User: What surface does this 75-residue minibinder cover on its target, a bacterial tRNA (guanine-N(7)-)-methyltransferase?

Target: MIGVNYLDSVNNVLLSYADLESVEDCGKLFPQSAPLELEVGCGRGDFLLAYAALHPEINFVGIERKLVIARKAASKIQRAGLGNVRIVHGEVQYLLERYVRKHSVGAIHCYFPDPWPKKRHAKRRLFREGTPQWFAEMLIPGGWFHVRTDVEEYYQVILDLFSHEPRFVREDPPAELIACLTGFEKRFVAEGKSIYRASFRLSSNSGIAIE

Starting binder: GVRFLAQTIINLAEIYIEDAKNGDPKYLKALKKLKKDAEETLASDAPPAEKIGRLIEIMSDLSQVADQVEEEAAQ

Predicted complex (target, then binder):
């Protein structure tokens, strides 16, 4: 049983597994009903801070496995007064499998996922066989999957995996999304490093409806 | 939109300015400049897309200064 984080207990931005046990899905973490978007591995919250402020009509859930980092993200969001953001401390796959209802997410943002370059760690990678199909089940028709990485090999793996899922079509995202840099991305650009980006739209005629 | 993003930056900057008030003056100066830049961007005649891009950059810079203040306070 995951305990409640009493430092953040007064309806604040940072949530734990125990907080999620009281709801059917992540869409229920907000007082308002609005489209839902997810950031997988939200880090210190810099992307969400800017993007959620730009889009108050959208509810955002950021997922971060490192508690210290999740606390920093939540503090920034709380101090900014953004009522449309929640930060969940936890493991991404477990949270998405248990607390994200099928066909309910408008967009999934996955920026700088751990590349796990050693072969013995390949099972730790978010992007592996079956991953595009898994995300397709979470998205609404016409929904988006967005990825950024600085690791060219992993980028090619990601592109190859998505090329075998015909429900996804690669499309350019809105320019305002590209302008929203993460802290990693800002540092990498300043150092002259390449950032590899892809966005995929789930086709509304892809046959994703079940029943 | 533009107005909500700008107001968010301004409000957050005010909180960070108060946090930095009795610390190293370089941070206070940077935070006050970022707040002013957001106010001027909102008030300008620039197209909305240009304002959004500028405000996003200001928010990122604001967050970086706040991180530096927090890091030095923990030393």
């Amino acid at each position: 049983m995951i305990g409640v984080n009493y430092l953040d207990s007064v309806n604040n931005v940072l949530l734990s597994y125990a907080d999620l046990e009281s709801v059917e899905d992540c869409g229920k973490l907000f007082p308002q009903s609005a489209p839902l978007e997810l950031e997988v591995g939200c880090g210190r919250g810099d992307f969400l801070l800017a993007y959620a402020a730009l889009h108050p009509e959208i509810n955002f859930v950021g997922i971060e496995r490192k508690l210290v980092i999740a606390r920093k993200a939540a503090s920034k969001i709380q101090r900014a007064g953004l009522g449309n953001v929640r930060i969940v401390h936890g493991e991404v796959q477990y949270l998405l499998e248990r607390y994200v209802r099928k066909h309910s997410v408008g967009a999934i943002h996955c920026y700088f996922p751990d590349p796990w370059p050693k072969k013995r760690h390949a099972k730790r990678r978010l992007f592996r066989e079956g991953t595009p199909q898994w995300f397709a089940e979470m998205l609404i028709p016409g929904g988006w999957f967005h990825v950024r990485t600085d690791v060219e090999e992993y980028y090619q793996v990601i592109l190859d995996l998505f090329s075998h899922e015909p429900r996804f079509v690669r499309e350019d995202p809105p320019a305002e999304l590209i302008a929203c840099l993460t802290g990693f991305e800002k540092r990498f650009v300043a150092e002259g490093k390449s950032i590899y980006r892809a966005s995929f739209r789930l086709s509304s005629n892809s046959g994703i409806a079940i029943e | 939109g533009v107005r909500f993003l700008a107001q968010t930056i301004i409000n957050l900057a005010e909180i960070y300015i108060e946090d930095a008030k009795n610390g190293d003056p370089k941070y206070l100066k940077a935070l006050k400049k970022l707040k002013k830049d957001a106010e001027e961007t909102l008030a300008s005649d620039a197209p909305p897309a240009e304002k959004i891009g500028r405000l996003i950059e200001i928010m990122s810079d604001l967050s970086q200064v706040a991180d530096q203040v927090e890091e030095e306070a923990a030393q």

Model: A mostly helical one. Binder helices 1 and 3 cover a nonpolar patch including the target's Leu49, Ala50, Ala53, Leu54 and Ala80, along with its charged Asp46, Lys76, Arg79 and Lys186. All structures and binding effects here are computed predictions, not measurements.

User: The binder's Leu12, in helix 1, rests against target Leu49, Arg79 and Ala80. Is Leu12 to Lys neutral for binding?

Model: No, it's predicted to be very detrimental. No reliable pose emerges, probably because lysine brings a positive charge into a nonpolar contact beside Arg79.

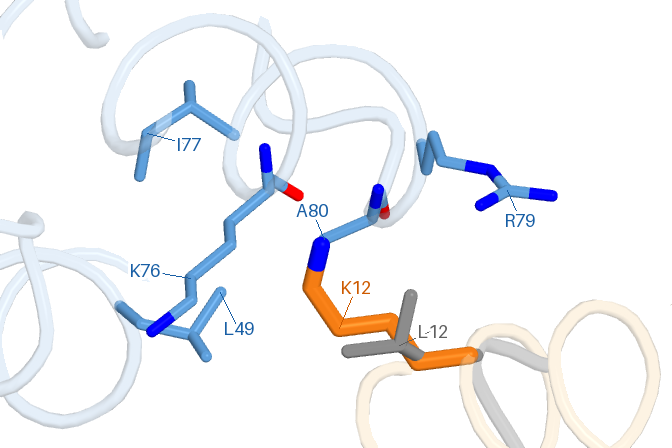
Leu12 to Lys overlaid on the earlier pose, with the old side chain gray, the new orange, and target Leu49, Arg79 and Ala80 blue. These views use one predicted model apiece and draw its polar contacts as dashes; the text goes by what most predictions agree on, which may be fewer bonds.

User: Ser63, in helix 3, hydrogen-bonds to target Asp46 and Lys76. Is Ser63 to Asp bad news?

Model: Yes, very bad news for predicted binding. Aspartate pairs with Lys76 but is likely repelled by Asp46. Binder Asp61 and Asp67 also lose salt bridges to target Lys186 and Lys76, respectively.

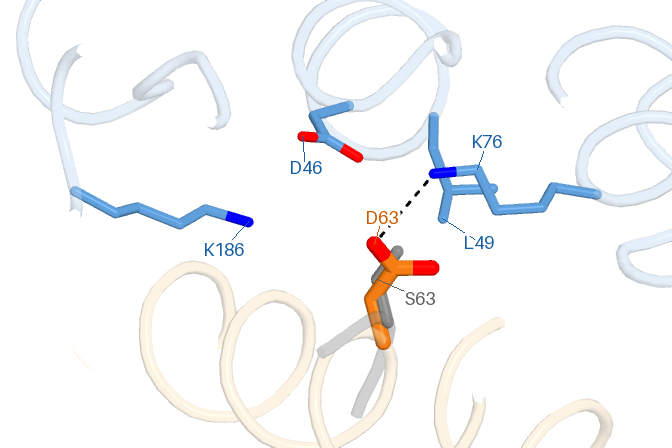
Ser63 to Asp, with target Asp46, Lys76 and Lys186.

User: Suppose Leu12, on its nonpolar patch, goes to Val, and Tyr16, which grazes target Lys76 and Arg79, to Glu. What happens?

Model: Predicted binding falls sharply. Glu16 forms a salt bridge with Arg79, but the shorter Val12 reaches only target Ala80. Lost packing may outweigh the new bridge, though either mutation could be responsible.

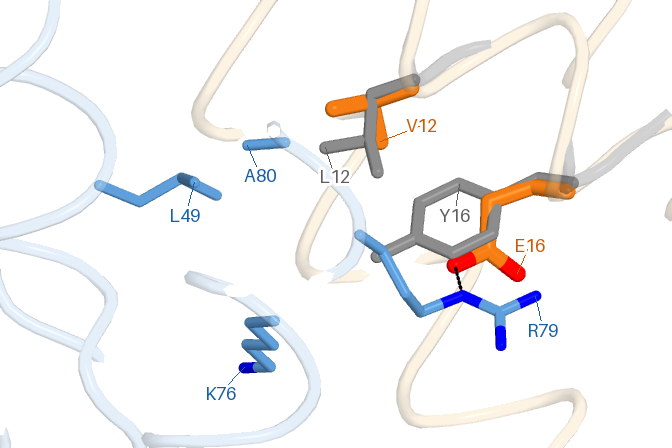
Leu12 to Val and Tyr16 to Glu, with target Leu49, Arg79 and Ala80.

User: Thr8, in helix 1, touches target Ala53, while the binder's loop residue Asp45 has no lasting contact. Would Thr8 to Ala with Asp45 to Asn be a gain or a loss?

Model: A large predicted loss, with no dependable pose. Alanine may leave a gap over Ala53, but the two effects can't be separated.

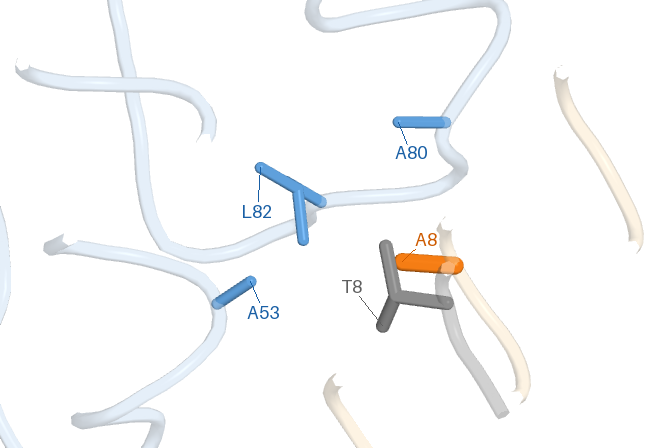
Thr8 to Ala, with target Ala53, Ala80 and Leu82.

User: Phe4, in helix 1, meets target Ala53, Pro56 and Leu82, and Met59, in helix 3, covers Leu49 and Ala50. Does Phe4 to Trp with Met59 to Arg weaken binding?

Model: Yes, it's expected to be far weaker, and the binder's placement becomes uncertain. Arginine may bury a charge, or tryptophan may be too bulky.

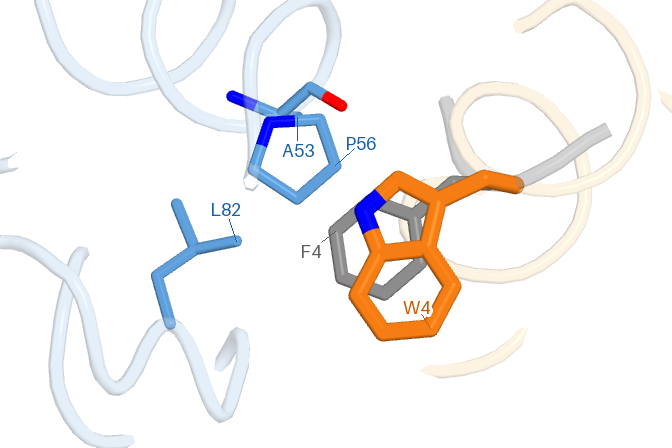
Phe4 to Trp overlaid on the earlier pose, with target Ala53, Pro56 and Leu82.

User: Is Tyr16 to Arg, where helix 1 brushes target Lys76 and Arg79, a neutral change?

Model: No, it's modelled as highly detrimental, leaving no clear pose. Those two positive residues plausibly repel an arginine.

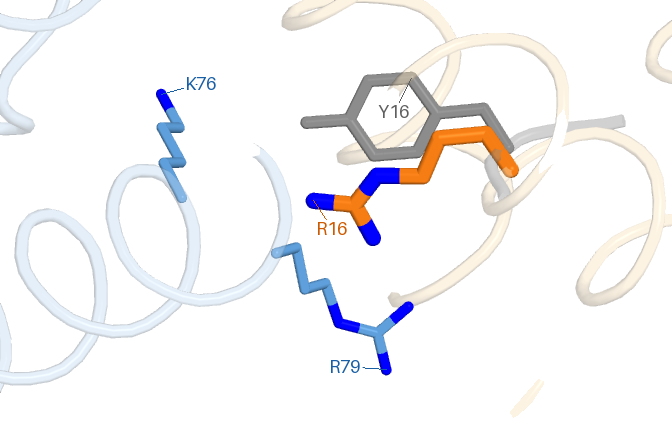
Tyr16 to Arg, with target Lys76 and Arg79.

User: Leu5, in helix 1, lies against target Ala53 and Leu54. Is Leu5 to Ala bad news?

Model: Yes, predicted binding is weaker. Alanine keeps both contacts, and binder Ile52 gains one with target Glu176, so the contacts alone don't explain the drop.

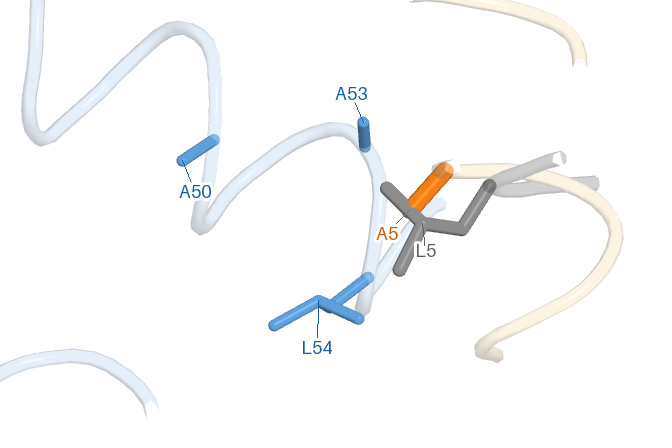
Leu5 to Ala, with target Ala50, Ala53 and Leu54.

User: What happens with Phe4 to Asn, replacing the ring that touches target Ala53, Pro56 and Leu82?

Model: Predicted binding increases, making this the current lead. Asn4 hydrogen-bonds to the backbone of Ala53, which may seat the helix better than the ring does. Binder Leu5 also reaches target Ala50, and binder Glu57 pairs with target Lys186.

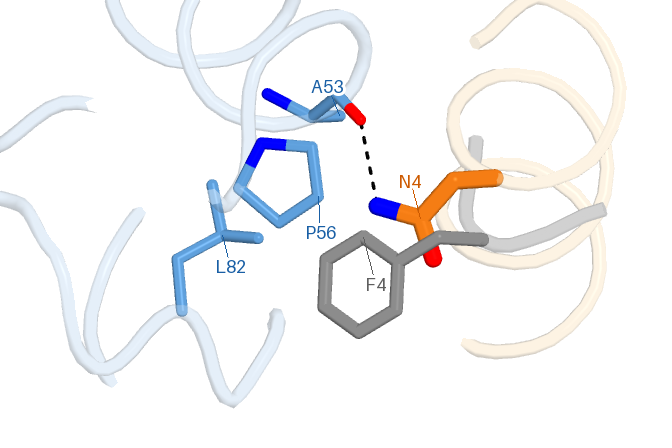
Phe4 to Asn, with target Ala53, Pro56 and Leu82.

User: In this lead, Asn4 holds that backbone and Ser63 only skims target Asp46 and Lys76. Would Asn4 to Met with Ser63 to Trp be a gain or a loss?

Model: A heavy predicted loss, without a settled pose. Methionine can't replace the side-chain hydrogen bond, and tryptophan may crowd a polar site.

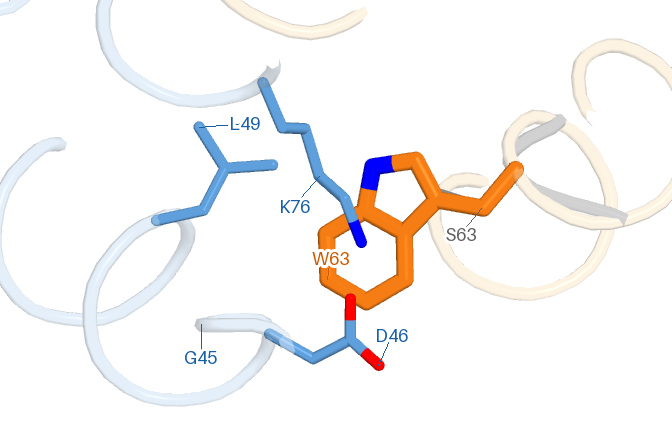
Ser63 to Trp overlaid on the earlier pose, with target Asp46, Leu49 and Lys76.

User: Does Leu12 to Lys, over target Leu49, Arg79 and Ala80, with Ser63 to Asn, beside Asp46 and Lys76, weaken the current lead?

Model: Yes, greatly, in the prediction, and no trustworthy pose remains. Lys12 alone is very damaging in the first round, so it probably suffices here. Asn63's own effect is unknown.

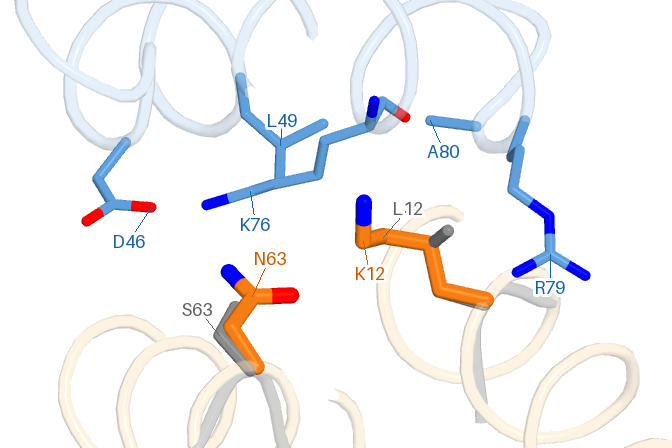
Leu12 to Lys and Ser63 to Asn overlaid on the earlier pose, with target Asp46, Leu49, Lys76 and Arg79.

User: Ile15, in helix 1, leans on target Arg79, and Glu70, in helix 3, has no stable partner. Is Ile15 to Phe with Glu70 to Asp neutral?

Model: No, it's predicted to be beneficial, and both join Asn4 in the current lead. Phe15 lies against Arg79 while Asp70 forms a salt bridge to it, and binder Asp19 loses its own. Binder Asn4, Thr8 and Leu12 gain target Pro56, Leu82 and Lys76, respectively, while Leu5 leaves Ala50 and Leu12 leaves Leu49. Rings and carboxylates both suit arginine, so either mutation could be helping.

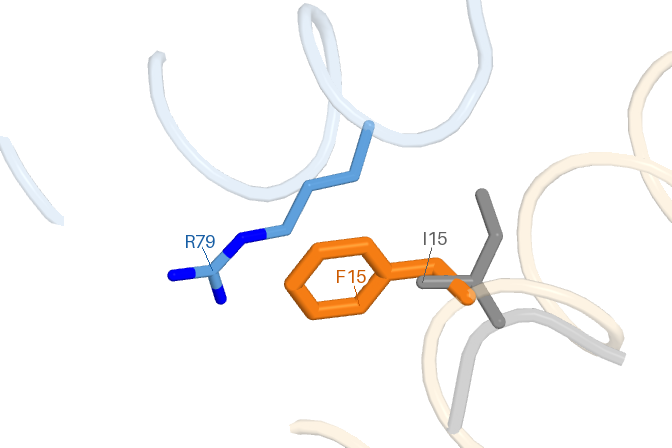
Ile15 to Phe, with target Arg79.

User: Leu5 still touches target Ala53 and Leu54, and Ser60, in helix 3, hydrogen-bonds to target Lys186. What happens with Leu5 to Ala and Ser60 to Leu?

Model: Predicted binding stays about level, so the lead stands. Ala5 keeps both contacts and adds a backbone hydrogen bond with Ala53. Leu60 meets target Asp46, Thr182 and Lys186, while binder Gln64 loses its packing against Lys186. New contacts may offset lost ones.

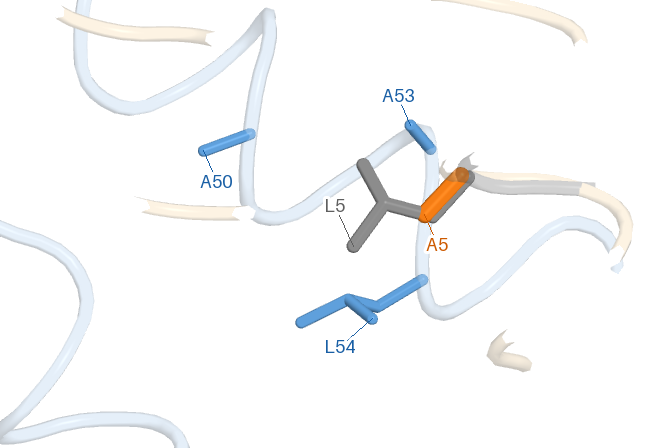
Leu5 to Ala, with target Ala50, Ala53 and Leu54.

User: Would Leu5 to Asp, at target Ala53 and Leu54, plus Asp70 to Glu, at the Arg79 salt bridge, be a gain or a loss?

Model: A steep computed loss, with the pose unresolved. A carboxylate likely suits that nonpolar spot poorly, though the longer Glu70 may also forfeit the bridge.

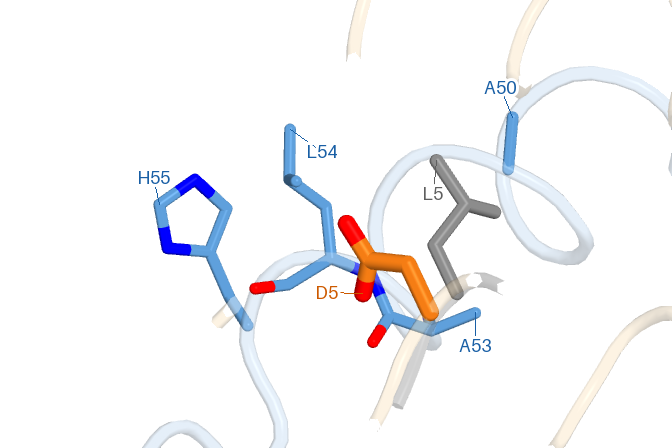
Leu5 to Asp overlaid on the earlier pose, with target Ala50, Ala53 and Leu54.

User: Does Leu5 to Ala alone, at the same Ala53 and Leu54 contact, weaken the current lead?

Model: No, predicted binding is about unchanged, and the lead keeps Leu5. Ala5 loses Leu54 but touches Ala53 and bonds to it backbone to backbone, while binder Ser60 packs against target Lys186. These gains may explain why alanine costs less here than in the starting design.

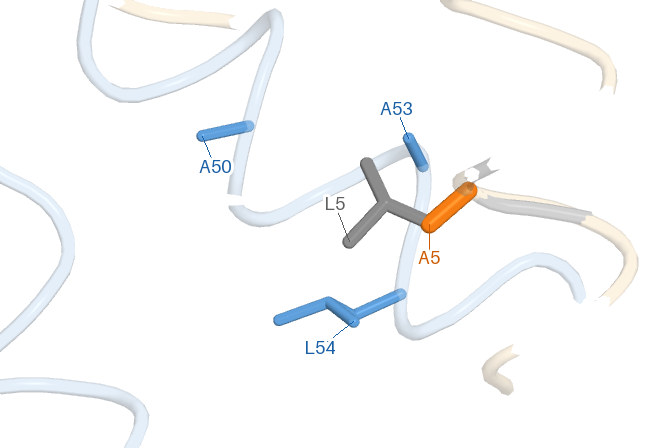
Leu5 to Ala, with target Ala50, Ala53 and Leu54.

User: Is Leu5 to Glu, facing target Ala53 and Leu54, with Phe15 to Met, against target Arg79, neutral?

Model: No, it's predicted to be strongly detrimental, with no convincing placement. Charge on the nonpolar patch is again a suspect, but losing the ring may contribute.

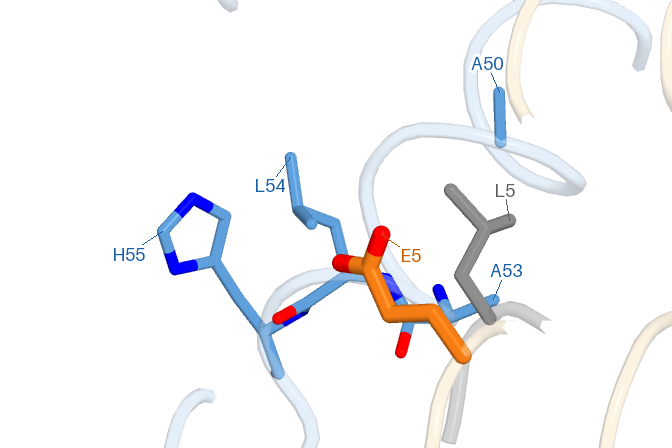
Leu5 to Glu overlaid on the earlier pose, with target Ala50, Ala53 and Leu54.

User: Asp67, in helix 3, forms a salt bridge with target Lys76, near Asp46. Is Asp67 to Glu, with Leu5 to Phe over Ala53 and Leu54, bad news?

Model: Yes, modelled binding is far weaker. Glu67 gives up Lys76 and merely brushes target Arg44. Phe5 keeps both contacts, but binder Gly1 loses its backbone bond to Leu54, and Asn4 loses target Ala53 and Pro56. The broken bridge, a ring displacing helix 1, or both could be responsible.

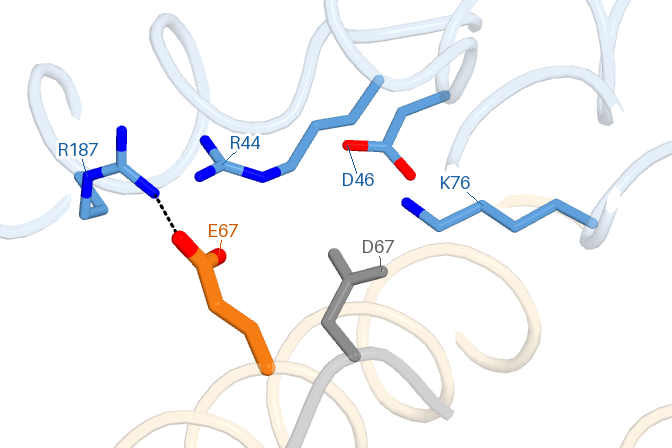
Asp67 to Glu, with target Arg44, Asp46 and Lys76.

User: Which design comes out best, and what does this target want?

Model: The best carries Phe4 to Asn, Ile15 to Phe and Glu70 to Asp, and is predicted to bind far better than the start, with a confidently modelled interface.

Final binder: GVRNLAQTIINLAEFYIEDAKNGDPKYLKALKKLKKDAEETLASDAPPAEKIGRLIEIMSDLSQVADQVDEEAAQ

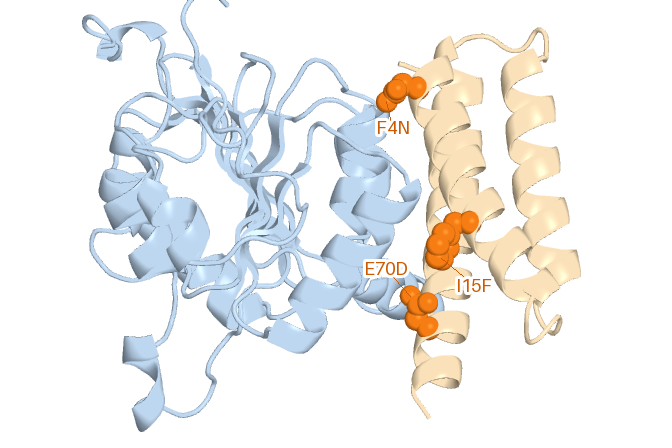
The final complex, with the target pale blue, the binder pale orange and the changed side chains as orange spheres.

The predictions favor a nonpolar center, with binder Leu5 and Thr8 over target Ala53, Leu12 against Lys76, Arg79 and Ala80, and Met59 over Leu49 and Ala50. Binder Ile52 and Ile56 add packing, though no round varies them.

Around that center, they favor asparagine at binder position 4 for the Ala53 backbone, and Phe15 with Asp70, alongside Tyr16, around target Arg79. Small, neutral Ser63 bonds to target Asp46 and Lys76, Asp67 pairs with Lys76, and Ser60, Asp61 and Gln64 engage target Lys186.

They argue against positive charge at binder positions 12 and 16 and negative charge at 63. Charge at 5 or 59, bulk at 63 and a longer acid at 67 also look risky, although that evidence comes only from paired mutations.